# Nanobody variants against a Nostocales toluene monooxygenase

A phenylalanine on a β-strand marked the site on the target, toluene monooxygenase from Nostocales, with aliphatic residues beside it and helical histidines nearby. All structures and binding outcomes below were computed, and none came from experiment.

Target sequence: MATIPLMAGFRGDFALILAFVENTDTMDVVAQKVAHHVIGKRLPSKKASMKVKHNERVLESHVTVAQANIQPQDYIEVFYDE

Starting nanobody: EVQLVESGGGVVQPGGSLRLSCAASGFTFGFYHSSWVRQAPGKGPEWVSSIFDSDGLILYADSVKGRFTISRDNSKNTLYLQMNSLRPEDTALYYCAKEDEDGGILENYSSQGTLVTVSS

Numbering is sequential along each chain. Initially, binder S50, F52 and E99 surrounded target F20, while the CDR3 loop made backbone hydrogen bonds with target L16, L18 and F20. Each variant was made from and compared with the parent, the best design up to that point.

## 1. Positions 50 and 99

S to I at position 50, with E to V at position 99, impaired predicted binding. Both original residues lay against target F20, and the variant could not be placed reliably. The β-branched replacements may have fitted poorly around that ring, but their effects were not separated. Neither was kept.

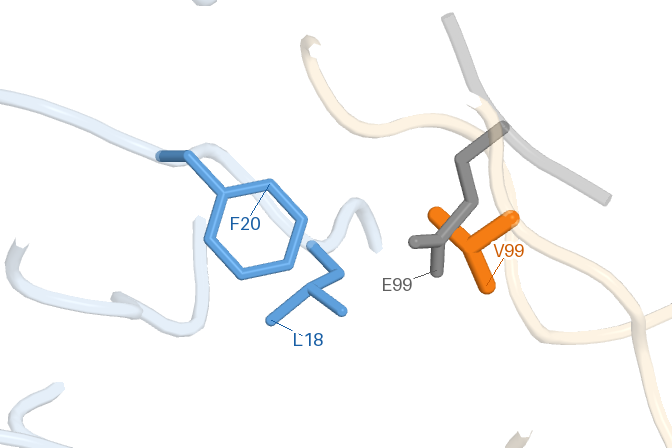
E to V at binder position 99, with the old side chain gray, the new one orange, and target L18 and F20 blue. Here and below, any dashes link polar atoms that lie close in one sampled model; the discussion ignores those that don't recur across predictions.

## 2. Position 102

With D to Y at position 102, the modelled hold on the target stayed about the same. Tyrosine preserved the backbone bond to target F20 and the contact with K33, and also reached H36. Binder L106 lost target I17, perhaps offsetting that gain, and the parent was retained.

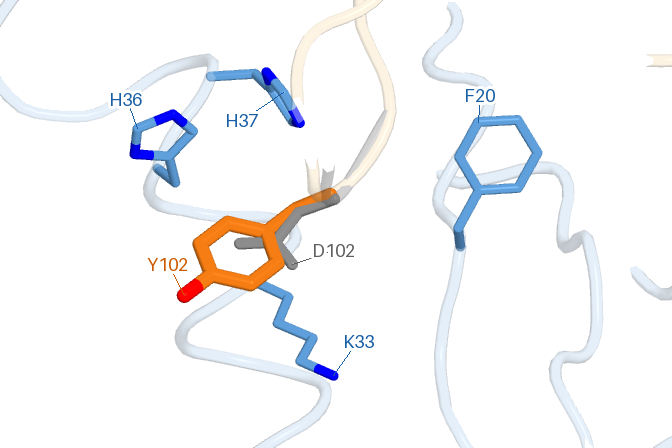
D to Y at position 102, near target F20, K33, H36 and H37.

## 3. Positions 104 and 107

Predicted binding after G to S at position 104 and E to I at position 107 was weaker. The glycine had bonded to the backbone of target L18, while the glutamate only grazed target F14, A15 and L16. No dependable pose emerged to show which change mattered, and both were dropped.

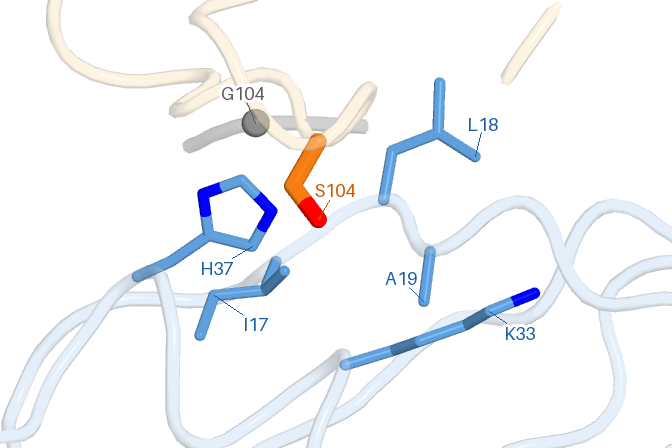
G to S at position 104, overlaid on the parent's pose near target I17, L18 and H37.

## 4. Position 107

E to V at position 107 reduced computed binding and was set aside. The variant had no reliable pose, and the glutamate's faint contacts with target F14, A15 and L16 did not explain the loss. The result suggested that the similar isoleucine had contributed in variant 3.

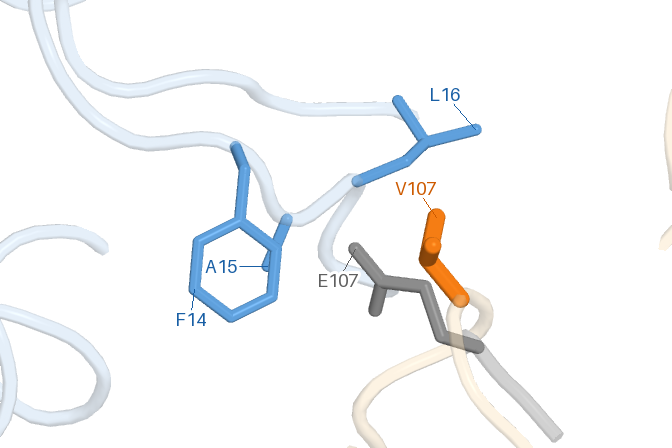
E to V at position 107, near target F14, A15 and L16.

## 5. Positions 52 and 103

With F to Y at position 52 and G to A at position 103, the predicted hold loosened greatly. The phenylalanine had rested against target F20, and the glycine had skirted target L18, F20 and H37. Either the added hydroxyl or reduced loop flexibility could have been responsible, but the pose was too uncertain to tell. The parent stood.

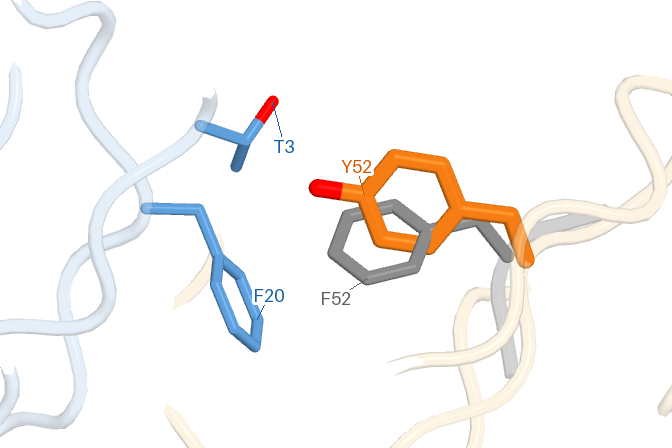
F to Y at position 52, overlaid on the parent's pose near target T3 and F20.

## 6. Position 106

Modelled binding after L to W at position 106 was weaker. Leucine had nestled among target M7, L16, I17 and L18, with a backbone bond to L16. The variant found no settled placement, plausibly because an indole was too large for this hydrophobic patch. Leucine stayed.

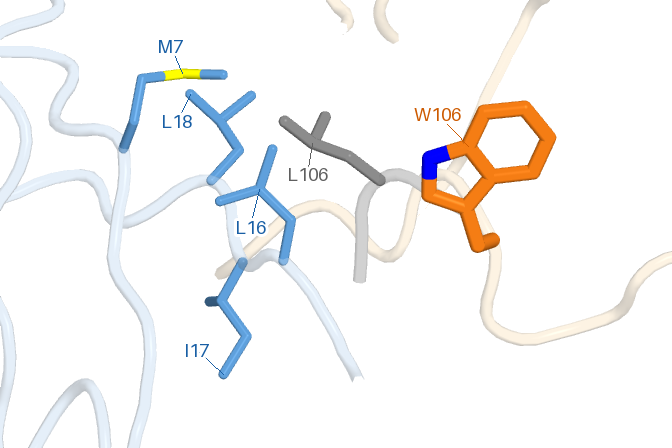
L to W at position 106, overlaid on the parent's pose among target M7, L16, I17 and L18.

## 7. Position 52

F to H at position 52 impaired predicted binding and was not kept. In this parent, the phenylalanine in CDR2 met target F20. A smaller, more polar ring may have covered that residue less well, although no trustworthy pose was available to confirm it.

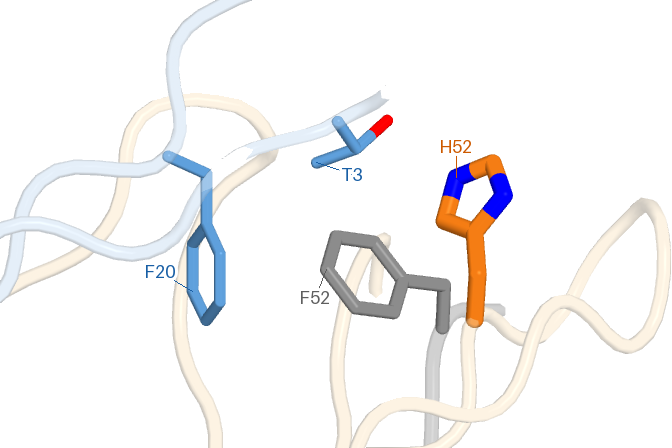
F to H at position 52, near target T3 and F20.

## 8. Positions 33 and 102

With H to W at position 33 and D to Q at position 102, the computed hold tightened. The CDR1 histidine had made no consistent contact, whereas tryptophan reached target T3 and F20. Glutamine kept the backbone bond to target F20, exchanged K33 for H36, and added a backbone hydrogen bond to H37.

Binder F52 lost target F20, and binder L106 lost target I17. The indole appeared to take over the covering of F20, though neither change was tested alone. Both were carried forward.

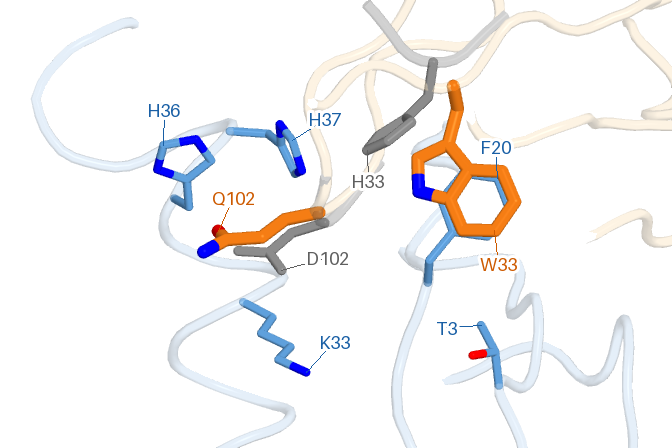
H to W at position 33 and D to Q at position 102, near target T3, F20, H36 and H37.

## 9. Position 59

Predicted binding after L to H at position 59 was much weaker. Leucine, just beyond the CDR2 loop, had contacted target P5 and F20, nonpolar partners that probably suited it better than they suited an imidazole. The variant could not be positioned with confidence and was discarded.

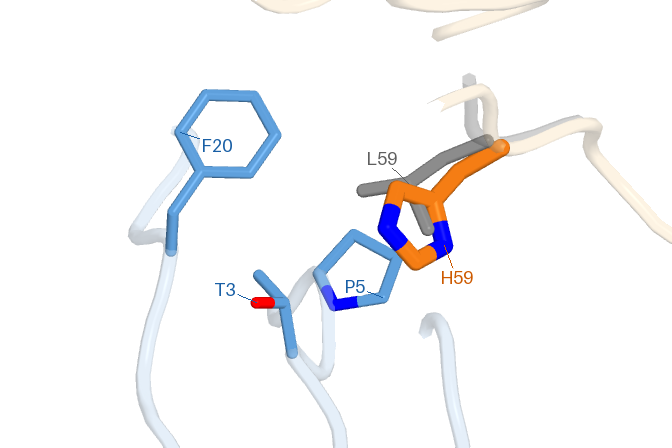
L to H at position 59, overlaid on the parent's pose near target T3, P5 and F20.

## 10. Position 104

G to M at position 104 greatly improved predicted binding. The backbone bond to target L18 remained, and the new side chain lay across L18 and F20, apparently filling hydrophobic space that glycine had left empty.

Nearby, binder E99 gained contact with target H37, and binder E101 formed a backbone hydrogen bond to it. Binder Q102 left target H36 and gained a backbone bond to target R42. This variant became the parent.

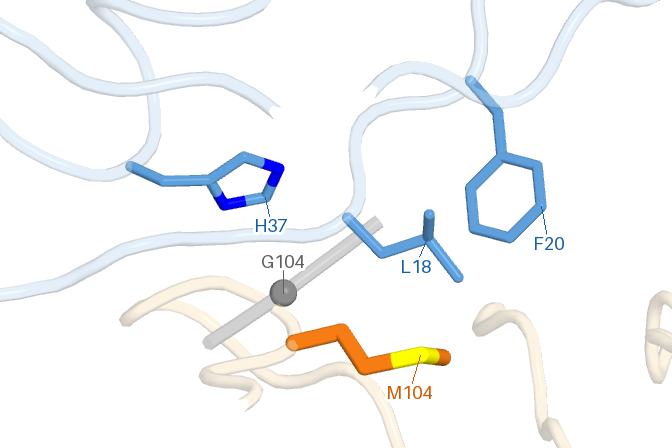
G to M at position 104, near target L18, F20 and H37.

## 11. Position 35

With S to N at position 35, the modelled hold loosened sharply. Serine had only brushed target L18 and F20, yet its replacement left no reliable pose. There may have been little room for a larger polar group so near these hydrophobic residues. Serine was retained.

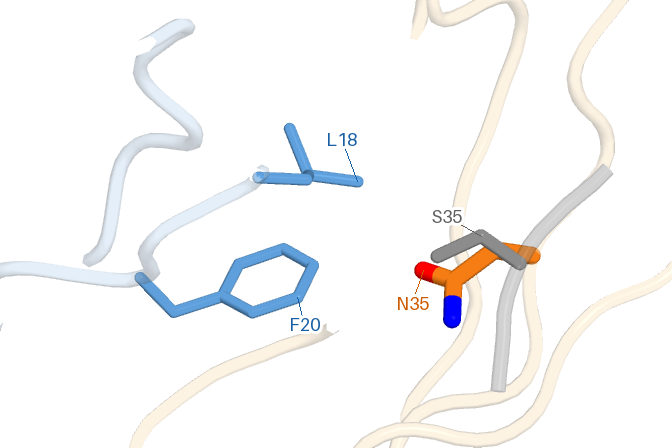
S to N at position 35, near target L18 and F20.

## 12. Position 101

Computed binding after E to F at position 101 was far weaker. The backbone bond to target H37 disappeared, and phenylalanine found no lasting partner. Binder P45 gained target L16, but binder Q102 lost its backbone bond to target R42, and binder I105 and L106 lost target A15 and M7, respectively. These scattered losses suggested a shifted loop, and the change was dropped.

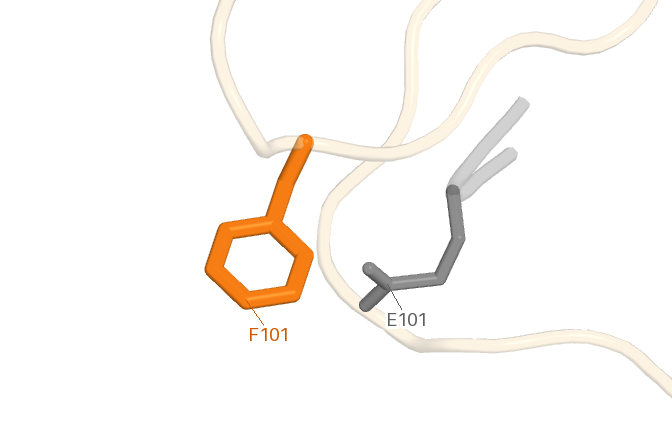
E to F at position 101, with the parent overlaid on the new pose and no target residue close enough to draw.

## 13. Positions 50 and 103

S to H at position 50, with G to V at position 103, severely impaired predicted binding. Histidine still met target F20, while valine touched target A15 in place of glycine's backbone bond to H37.

Binder W47 and F52 gained target F20, and binder D100 formed a salt bridge with target K41. However, binder W33 lost target T3, and binder E99 and E101 lost their links to target H37. Those losses may have outweighed the gains. Neither change was isolated or kept.

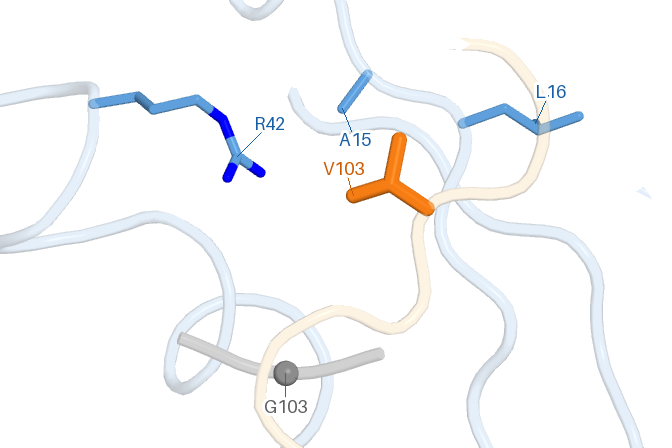
G to V at position 103, with the parent overlaid on the new pose near target A15, L16 and R42.

## 14. Position 50

With S to F at position 50, the predicted hold became much looser. Serine had already reached target F20, so a phenyl ring probably crowded the interface, and no dependable pose was found. Crowding also fitted the earlier paired variants carrying isoleucine or histidine here. The parent was unchanged.

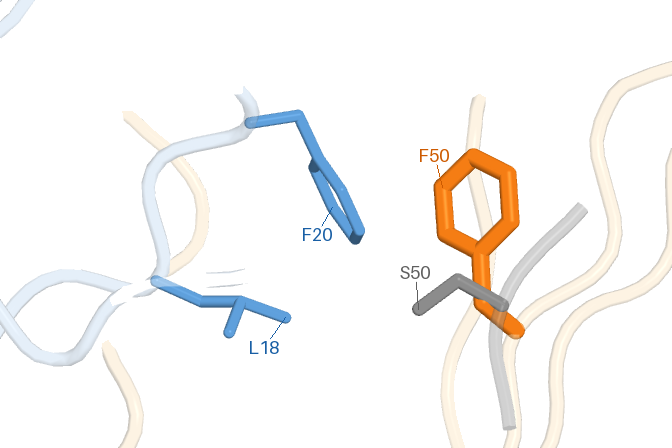
S to F at position 50, near target L18 and F20.

## 15. Positions 100 and 107

Modelled binding after D to Y at position 100 and E to H at position 107 was weaker. Tyrosine merely grazed target H37, where aspartate had made a backbone bond. Histidine engaged target L16 more fully than glutamate had, and binder E101 reached target K41. The lost bond or the removal of negative charge may have cost more than these contacts returned. Both changes were dropped.

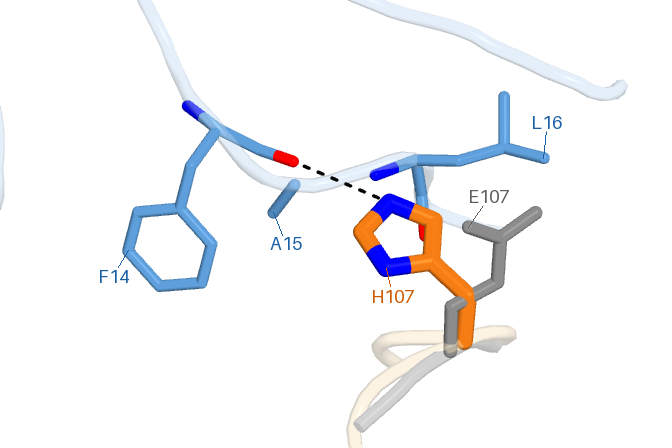
E to H at position 107, near target F14, A15 and L16.

## 16. Position 59

L to T at position 59 greatly reduced computed binding and left the pose uncertain. In this parent, leucine spanned target T3 and F20. As with histidine, a more polar replacement fared badly, suggesting a need for leucine's hydrophobic reach. Leucine stayed.

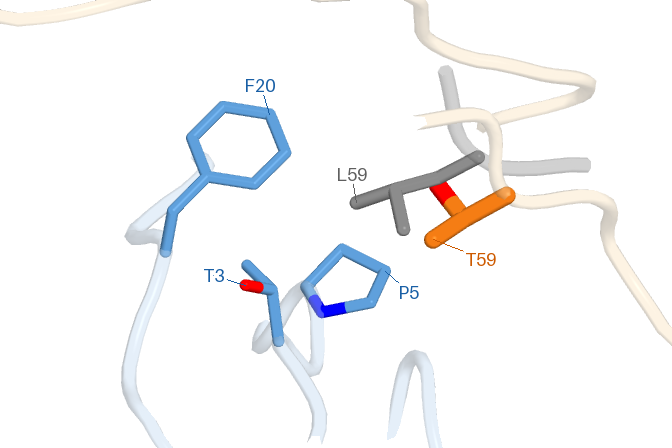
L to T at position 59, near target T3, P5 and F20.

## 17. Position 105

With I to T at position 105, the predicted hold loosened greatly, and the parent was kept. The residue's contact moved from target A15 to I17. Binder P45 gained target L16, and binder D100 and Q102 formed hydrogen bonds with target H36 and F20, respectively.

In exchange, binder M104 lost target F20, and binder E101 and Q102 lost their backbone bonds to target H37 and R42. Isoleucine may therefore have helped keep the whole loop seated.

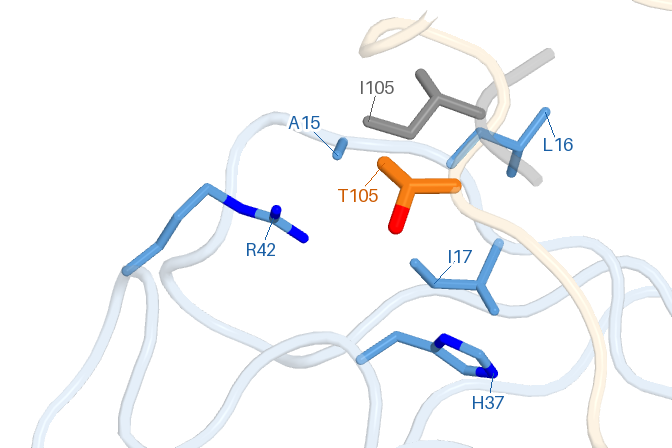
I to T at position 105, near target A15, L16, I17, H37 and R42.

## 18. Position 52

Predicted binding after F to R at position 52 was stronger, and the change was kept. Phenylalanine had no persistent contact in this parent, and arginine only brushed target T3, so the contacts did not explain the gain. Tyrosine and histidine had been tried while this position still met target F20. With binder W33 covering that ring, the position may have become free to take a polar, solvent-facing side chain.

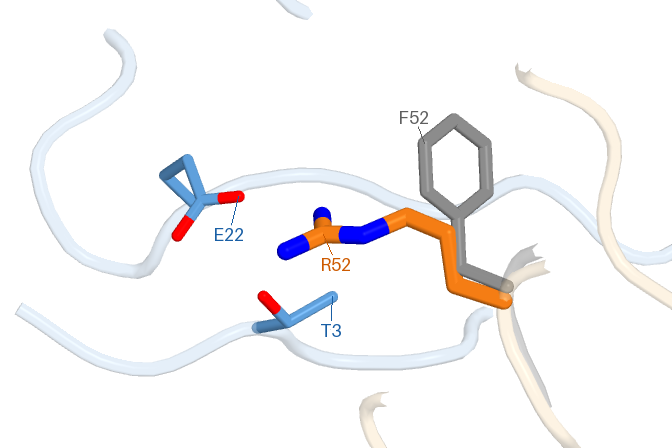
F to R at position 52, near target T3 and E22.

## The resulting design and the target's preferences

Variant 18 was the best overall. It combined W33, R52, Q102 and M104, had a confidently modelled interface, and was predicted to bind far better than the start.

Final sequence: EVQLVESGGGVVQPGGSLRLSCAASGFTFGFYWSSWVRQAPGKGPEWVSSIRDSDGLILYADSVKGRFTISRDNSKNTLYLQMNSLRPEDTALYYCAKEDEQGMILENYSSQGTLVTVSS

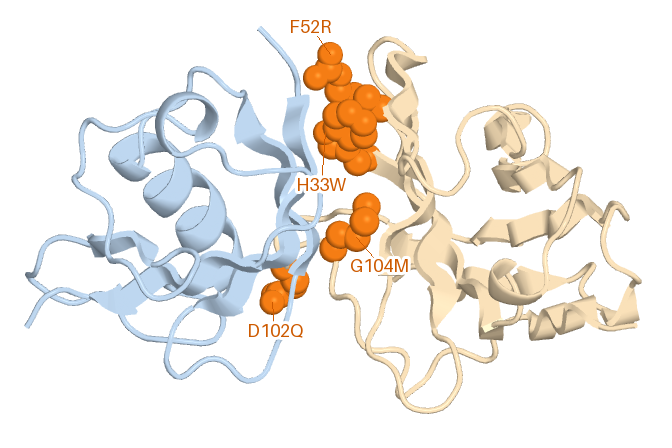
The final complex, with the target pale blue, the binder pale orange, and side chains that differ from the start as orange spheres.

The predictions favored hydrophobic cover over the target strand carrying L18 and F20. On the binder, this meant methionine at 104, leucines at 59 and 106, and tryptophan at 33, which was tested only alongside Q102. Binder W47, never varied, met target P5, L18 and Q73. Backbone bonds from binder positions 104 and 106 paired CDR3 with target L18 and L16, while binder I105 lay against target A15. The polar stretch at binder positions 99 to 103 engaged target H37, K41 and R42.

The predictions also favored small serines at binder positions 35 and 50, glutamate at 101 and 107, and arginine at 52 once target F20 was otherwise covered. They disfavored extra bulk at 35, 50 or 106 and polar replacements at 59 or 105. Replacing binder G103 was also disfavored, though only on the evidence of paired changes.